# A minibinder against a bacterial C_GCAxxG_C_C family protein

Target, a bacterial C_GCAxxG_C_C family protein or one domain of it: MCATKNTTKEFIIEEALNHFDEGYACSQSVLLAFADHFKLDKTMAKRISSTFGGGMGRLRETCGAVTGGFMVLGLAFGNEEPKDLDTKLNSYTKVRELNKLVEDIHGTTNCRQLLIKHATETEVQDRKHHKIICRKVVDDATALVYDILKENNEI

Starting minibinder, 87 residues: QRHLTEDDLEFIRRALSELAGPEKAQEVVEALRKGEPDYAEISRLLIEVLKNGGGLSPKERDKLAKIIVFLWDKEDEDDEERARASQ

This is the structural model for those sequences.
């Protein structure tokens, strides 16, 4: 498979950020960026990821960029058979890896905590300032998912 | 959370009184009650309470964080409503 058109790291990150700038949720933005690679129907991708925005429907728990990344990891590493324990547990290691890597950069993967941490650590309190951190996490999560896929020959 | 409760408003008033004085705190609460708040100004003040407000318990800090995020959500909703009305 030729990677230069649809699977370069820079292209996939740009796609995620463009989706976020268009108004898609963090989770939609990340998942959509990988949809073509996995031949995932984009209408279904948008709908299934939509409720993970706002830290899962504004519960303000796990960040949508991270849960969108978890969905991509499921496409690459998830088990289809319920008794395939090895595949299931390996996919869980990828989930923990992504979560840890985002935590290393941002201190937390919790949506509310990310928003508050950013707001308290910066001096600019403009309208929509809180959305700056969301875009950064979409960028970083997409890049980290790409790296995990690449290291494992899944992209 | 669809709206701020009276308990939330009293909490905001007490928290802002220490930082910004009782007159400003009351002004903010009244703006929230009227449904026409300056969301950016109010959230900025509440962020300053988080940064500089001593005496808040961990539970109170969590409550304040939830209120701040709620206000940002309301600002987003109002902006989207305004954008649709202009189309």
């Amino acid at each position: 498979m030729c990677a230069t058109k649809n699977t370069t790291k820079e292209f996939i990150i740009e796609e995620a950020l463009n989706h976020f700038d268009e108004g898609y949720a963090c989770s939609q933005s990340v998942l959509l960026a990988f949809a073509d690679h996995f031949k995932l129907d984009k209408t279904m991708a948008k709908r299934i990821s939509s409720t993970f925005g706002g830290g899962m429907g504004r519960l303000r728990e796990t960040c949508g960029a991270v849960t969108g990344g978890f969905m991509v990891l499921g496409l690459a590493f998830g088990n289809e058979e319920p008794k395939d324990l090895d595949t299931k547990l390996n996919s869980y290691t990828k989930v923990r890896e992504l979560n840890k890597l985002v935590e290393d950069i941002h201190g937390t993967t919790n949506c509310r905590q990310l928003l508050i941490k950013h707001a308290t650590e910066t001096e600019v309190q403009d309208r929509k300032h809180h959305k700056i951190i969301c875009r950064k996490v979409v960028d970083d999560a997409t890049a980290l998912v790409y790296d995990i896929l690449k290291e494992n020959n899944e992209i | 959370q669809r709206h701020l409760t009276e308990d939330d408003l009293e909490f905001i008033r007490r928290a802002l009184s220490e930082l910004a004085g009782p007159e400003k705190a009351q002004e903010v609460v009244e703006a929230l009650r009227k449904g026409e708040p300056d969301y950016a100004e109010i959230s900025r003040l509440l962020i300053e309470v988080l940064k500089n407000g001593g005496g808040l318990s961990p539970k109170e800090r969590d409550k304040l964080a939830k209120i701040i995020v709620f206000l940002w959500d309301k600002e987003d909703e109002d902006d989207e409503e305004r954008a649709r009305a202009s189309q």

The site centered on a target helix bearing Arg112, Leu115, Ile116, Ala119 and Thr120, against which binder helices 3 and 4 packed. Nearby, acidic residues of helix 4 met the target's basic Arg58, Arg60, Arg127, Lys128 and Lys131.

All complexes here were modeled, and the binding outcomes are predictions drawn from them, not measurements. Each candidate was compared with the template, the best design up to that point.

## Helix 4 and the target's basic residues

Candidate 1, with K66D and V69F, underperformed the template in predicted binding. Binder Asp66 formed a salt bridge with target Arg112, and Phe69 added that arginine to the valine's contacts. However, binder Ile47, Ala65 and Ile68 all lost packing, suggesting that the bulky ring may have disturbed a close fit.

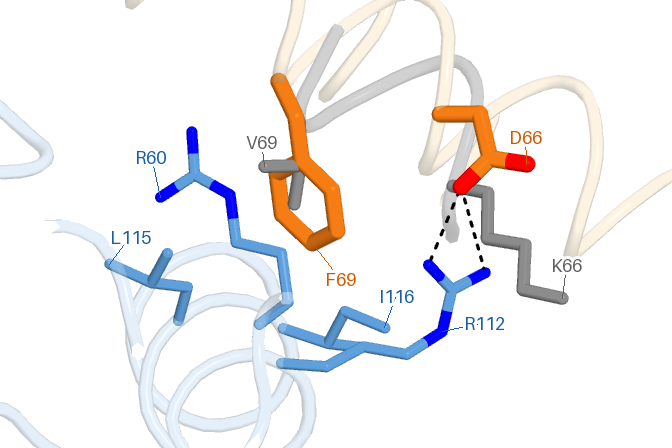
V69F and K66D near target Arg60, Arg112, Leu115 and Ile116, with old side chains gray, new ones orange and target residues blue. Each close-up shows one of several predicted models, with close polar atoms joined by dashes; some don't hold up in repeat predictions, and the text doesn't count them.

After W72S, D73Q, D76W and D79Q, candidate 2 showed a large loss in predicted affinity and could not be placed reliably on the target. Binder Trp72 had covered target Leu115, Ile116, Ala119 and His130, and each aspartate had formed salt bridges. Losing nonpolar surface and charge pairing together was probably too much.

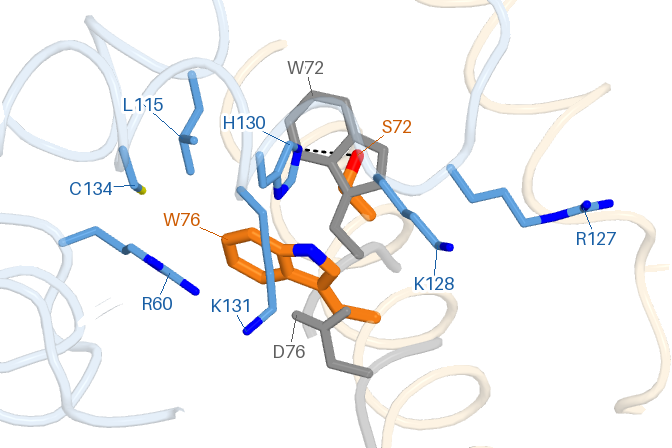
W72S and D76W near target Leu115, Lys128, His130 and Lys131.

D73E and D76Q made candidate 3 bind far worse in the prediction. The longer binder Glu73 kept the salt bridge to target Arg60 but not to Arg58. Neutral Gln76 gave up target Lys128 and Lys131 and only grazed Arg58. Both length and charge may have mattered.

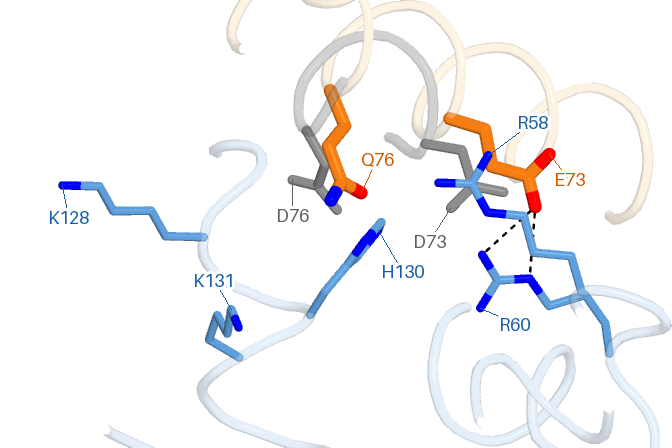
D73E and D76Q near target Arg58, Arg60, Lys128 and Lys131.

For predicted binding, L50V, K66E, D76E and D79E were harmful in candidate 4. The shorter binder Val50 no longer reached target Ile116, while Glu66 still packed against Arg112. Glu76 and Glu79 retained salt bridges, but both lost target Lys128, with Glu76 picking up Arg58 instead. Conserving charge did not conserve the pairings.

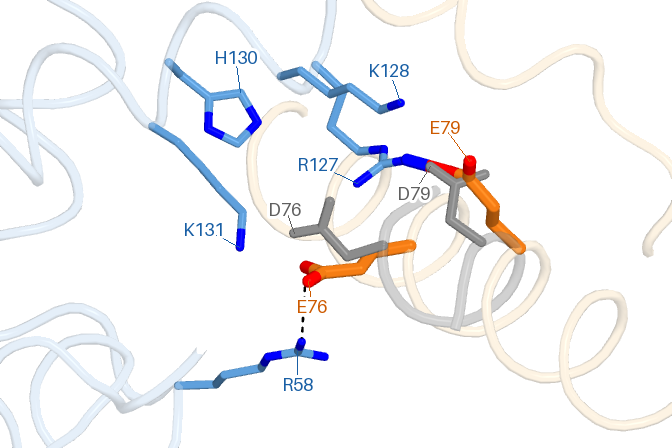
D76E and D79E near target Arg58, Arg127, Lys128 and Lys131.

## Helix 3 and the adjoining face of helix 4

Candidate 5 carried I47V, E77Q, D79F and R82Y, and its predicted binding fell below the template's. Binder Val47 kept its hold on target Ala119 and Thr120, and Tyr82 removed a positive charge near target Arg127. But Gln77 lost the salt bridge to target Arg58, and Phe79 merely packed against Arg127, so lost charge pairing seemed the likelier cause.

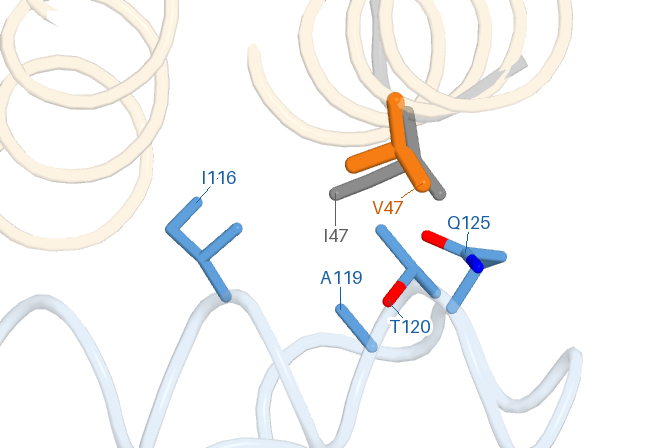
I47V near target Ala119, Thr120 and Gln125.

With R44K, I47M and D73P, candidate 6 dropped sharply in computed affinity, and no trustworthy binding arrangement emerged. Binder Arg44 had been peripheral, while Ile47 had rested on target Ala119 and Thr120. Proline at 73 removed the carboxylate that paired with target Arg58 and Arg60, and may also have distorted helix 4.

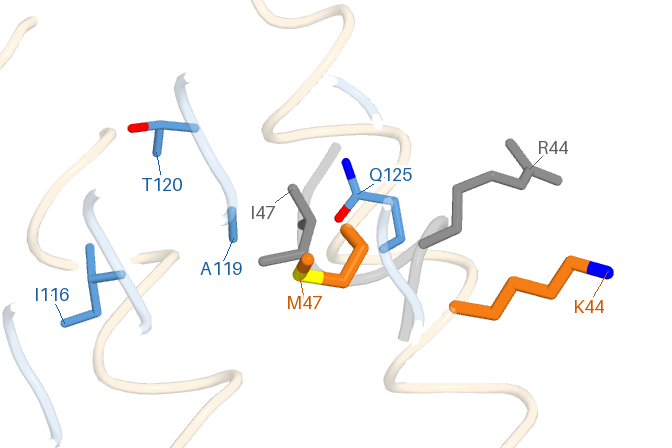
I47M and R44K near target Ala119, Thr120 and Gln125.

R44K, K51Y, V69L and W72Y made candidate 7 a much weaker predicted binder. Binder Lys44 hydrogen-bonded to the backbone of target Val124, but Tyr51 hardly reached Thr120, and Tyr72 kept only His130 of the tryptophan's partners. Leu69 extended to target Arg112 while binder Ala65 and Lys66 lost it, again hinting at crowding around position 69.

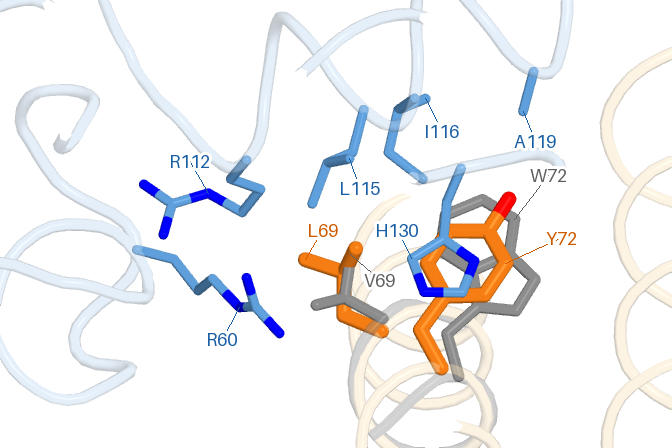
V69L and W72Y near target Arg112, Leu115, Ile116 and His130.

In candidate 8, I68L, D76Q and R82Y were very harmful to modeled binding. Binder Leu68 still touched target Ile116, and Tyr82 made no lasting contact. Gln76 again forfeited the salt bridges to target Lys128 and Lys131. Sharing D76Q with candidate 3 made that substitution the main suspect, although it was never tested alone.

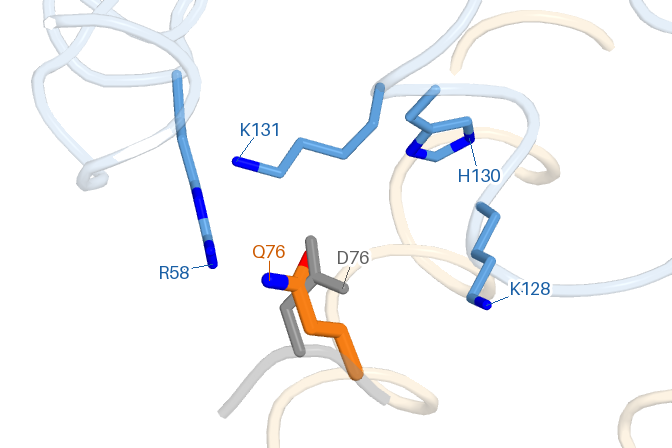
D76Q near target Arg58, Lys128 and Lys131.

## The middle of helix 4

Candidate 9, with A65S, W72Y and A83E, outperformed the template in predicted binding and replaced it. Binder Ser65 kept target Ile116 but lost Arg112. Tyr72 packed on target Leu115 and His130, and Glu83, where alanine had made no contact, formed a salt bridge with Lys128.

Binder Asp76 and Asp79 released that lysine, and Asp76 hydrogen-bonded to target His130. Binder Glu75 traded its Arg127 salt bridge for a hydrogen bond to the Lys128 backbone. The added acid plausibly suited this basic loop, but no substitution could be credited alone, and W72Y had also appeared in candidate 7.

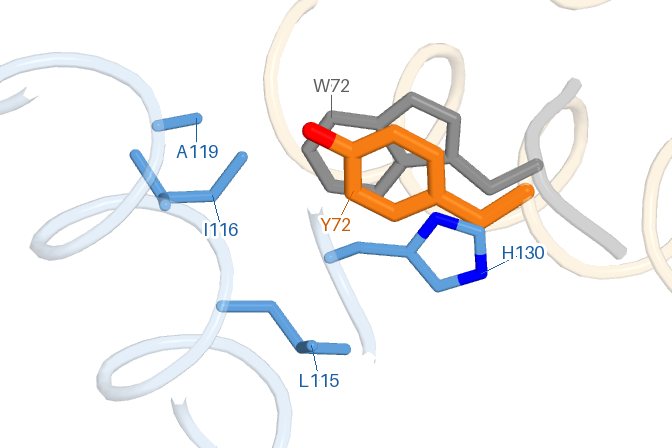
W72Y near target Leu115, Ile116, Ala119 and His130.

After K66Q and Y72V, candidate 10 showed a steep loss in predicted affinity. Binder Gln66 packed on target Arg112 as the lysine had. Val72 retained His130 but lost Leu115, suggesting that spanning both target residues took a large side chain.

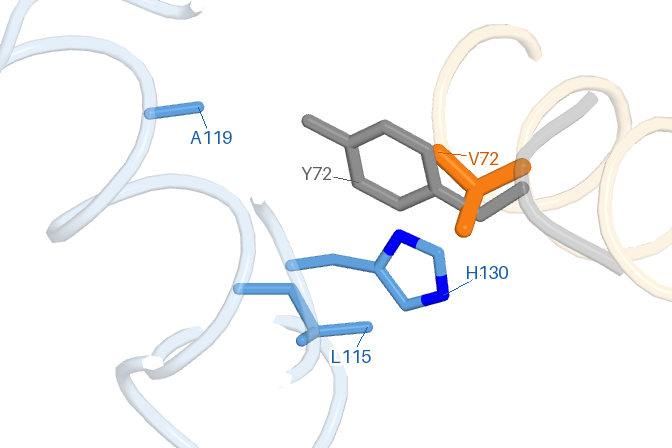
Y72V near target Leu115, Ala119 and His130.

S65D, I68V, E75Q and E83M left candidate 11 binding about as well in the prediction, so the template stayed. Binder Asp65 and Val68 both touched target Ile116, and Gln75 shifted its backbone hydrogen bond from target Lys128 to Arg127. Met83 lost the Lys128 salt bridge, perhaps offset by a new one between binder Lys51 and target Glu123.

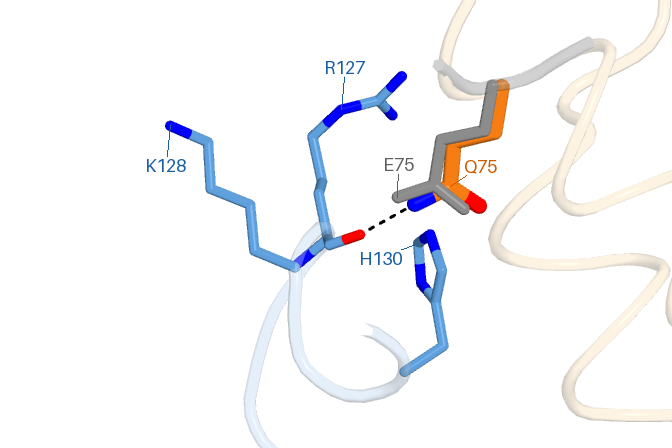
E75Q near target Arg127, Lys128 and His130.

For predicted binding, I47V and K66R were inconsequential in candidate 12, and neither was kept. Binder Val47 touched target Thr120 as well as Ala119. Arg66 packed against target Arg112 despite their like charges. Both positions appeared to tolerate conservative changes.

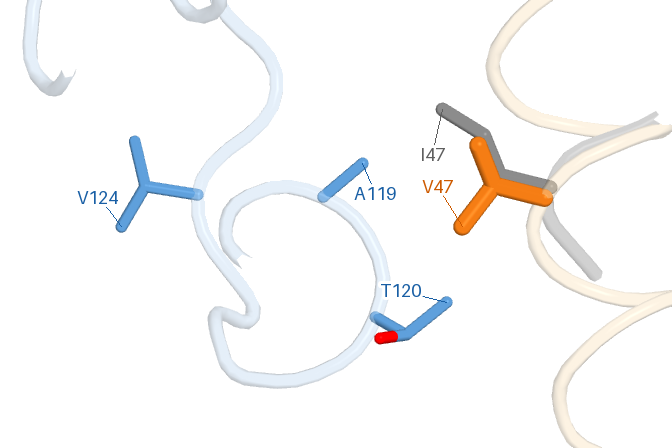
I47V near target Ala119, Thr120 and Val124.

Candidate 13, with K66P, V69I and R82E, underperformed the template in computed affinity. Binder Ile69 preserved the valine's contacts, but Pro66 lost target Arg112 and Glu82 found no partner. Binder Leu50 and Glu75 also lost contacts, possibly because proline strained helix 4.

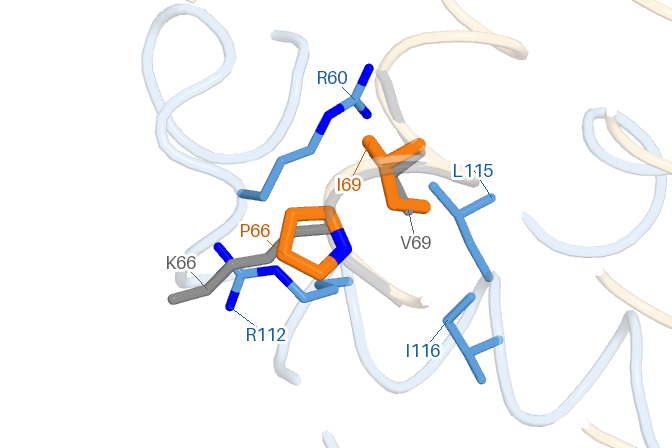
V69I and K66P near target Arg60, Arg112, Leu115 and Ile116.

## The ends of helix 4 and their surroundings

After E75L and A85R, candidate 14 showed a gain in predicted affinity and became the template. Binder Leu75 gave up the glutamate's backbone hydrogen bond but packed against target Arg127 and His130, and Asp79 gained packing on Arg127. Arg85 made no stable contact. The likelier explanation was a nonpolar fit against the arginine's hydrocarbon stem and the histidine ring, though E75L was not isolated.

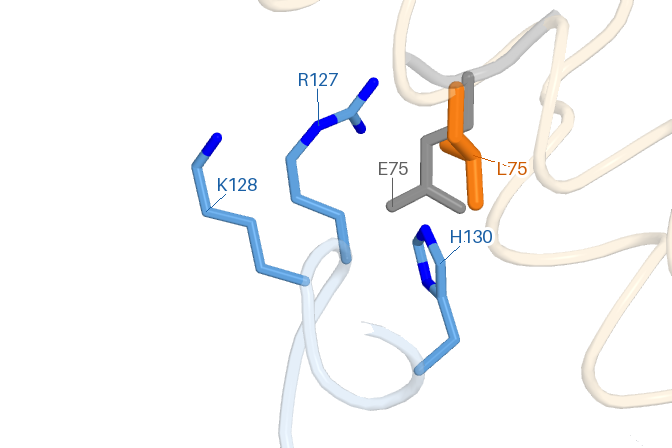
E75L near target Arg127, Lys128 and His130.

D76I, E77D and D79E made candidate 15 bind far worse in the model. Binder Ile76 could pack on target His130 but could not hydrogen-bond to it. Asp77 kept the salt bridge to target Arg58, while Glu79 kept the one to Arg127 and lost Lys128. The result again pointed toward aspartate at 76, and possibly at 79.

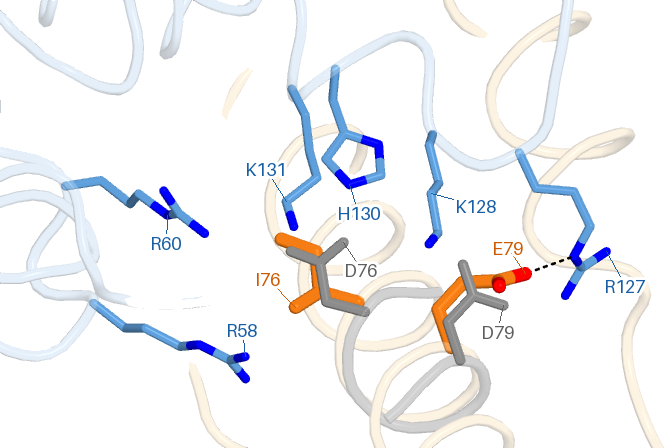
D76I and D79E near target Arg127, Lys128 and His130.

For predicted binding, E30S, E60D, L71S and E77D were beneficial, and candidate 16 became the template. Binder positions 30, 60 and 71 had no persistent target contact before or after. Asp77 kept the salt bridge to target Arg58 without the glutamate's packing, and binder Ser65 gained contact with target Arg112. These small shifts did not clearly explain the gain.

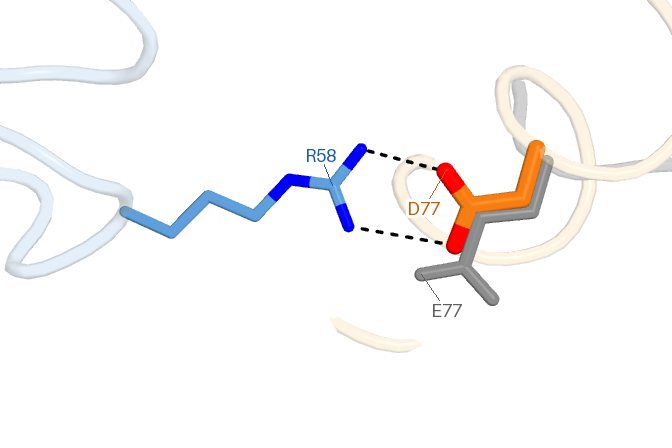
E77D beside target Arg58.

Candidate 17, with D77R and D78H, fell short of the template in predicted binding. Binder Arg77 put a positive charge beside target Arg58 in place of a salt bridge, while His78, like the aspartate, only brushed Arg127. Repulsion at 77 was the probable cause.

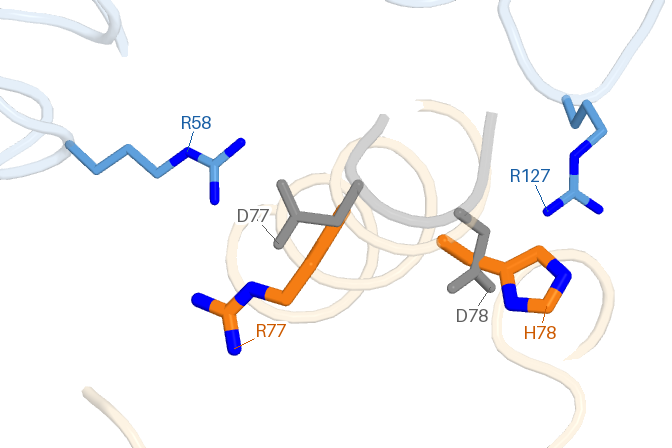
D77R and D78H near target Arg58 and Arg127.

After S65W, V69A and D76P, candidate 18 showed a large loss in predicted affinity, and its placement on the target was uncertain. Tryptophan may have been too big for binder Ser65's spot against target Arg112 and Ile116, and alanine too small to replace Val69. Proline removed the hydrogen bond to target His130 and could have bent the helix.

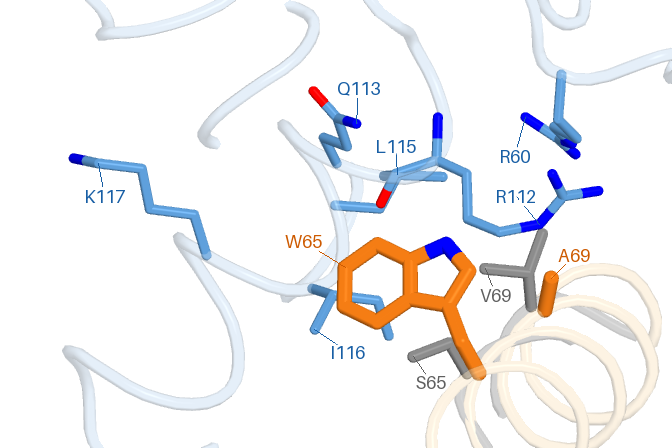
V69A and S65W, overlaid on the earlier design's pose, near target Arg60, Arg112, Leu115 and Ile116.

## The whole interface

Candidate 16 was the best design overall, with a confidently modeled interface and far better predicted binding than the start. It carried E30S, E60D, A65S, L71S, W72Y, E75L, E77D, A83E and A85R.

Final sequence: QRHLTEDDLEFIRRALSELAGPEKAQEVVSALRKGEPDYAEISRLLIEVLKNGGGLSPKDRDKLSKIIVFSYDKLDDDDEERERRSQ

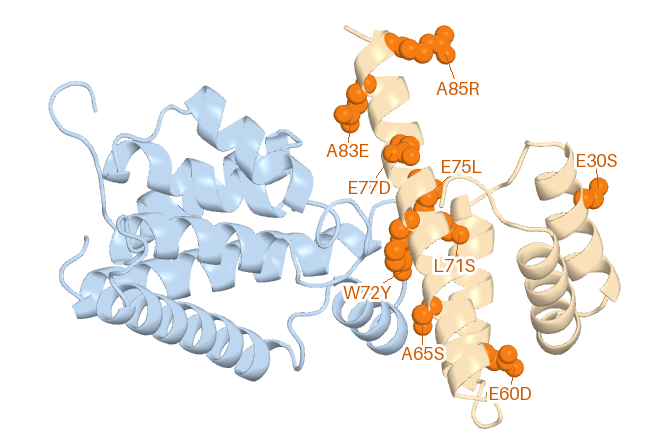
The final complex, with the target pale blue, the binder pale orange and side chains that differ from the start as orange spheres.

Substitutions always came in groups, so preferences at single positions were inferences. Against the target helix from Arg112 to Thr120, the predictions favored close packing by binder Ile47, Leu50, Lys51, Ile68 and Val69, with a small residue at 65 and lysine or arginine at 66. They favored a large aromatic at 72, spanning target Leu115 and His130, and leucine at 75 against Arg127.

Around that core, the predictions favored binder acids: Asp73 for target Arg58 and Arg60, Asp76 for His130, aspartate or glutamate at 77 for Arg58, and Asp79 for Arg127. Glu83 paired with target Lys128 but appeared replaceable.

Every candidate that replaced binder Val69, Asp73, Asp76 or Asp79 had weaker predicted binding, even when glutamate preserved an aspartate's charge. The predictions also argued against a small residue at 72, a positive charge at 77 and proline within helix 4.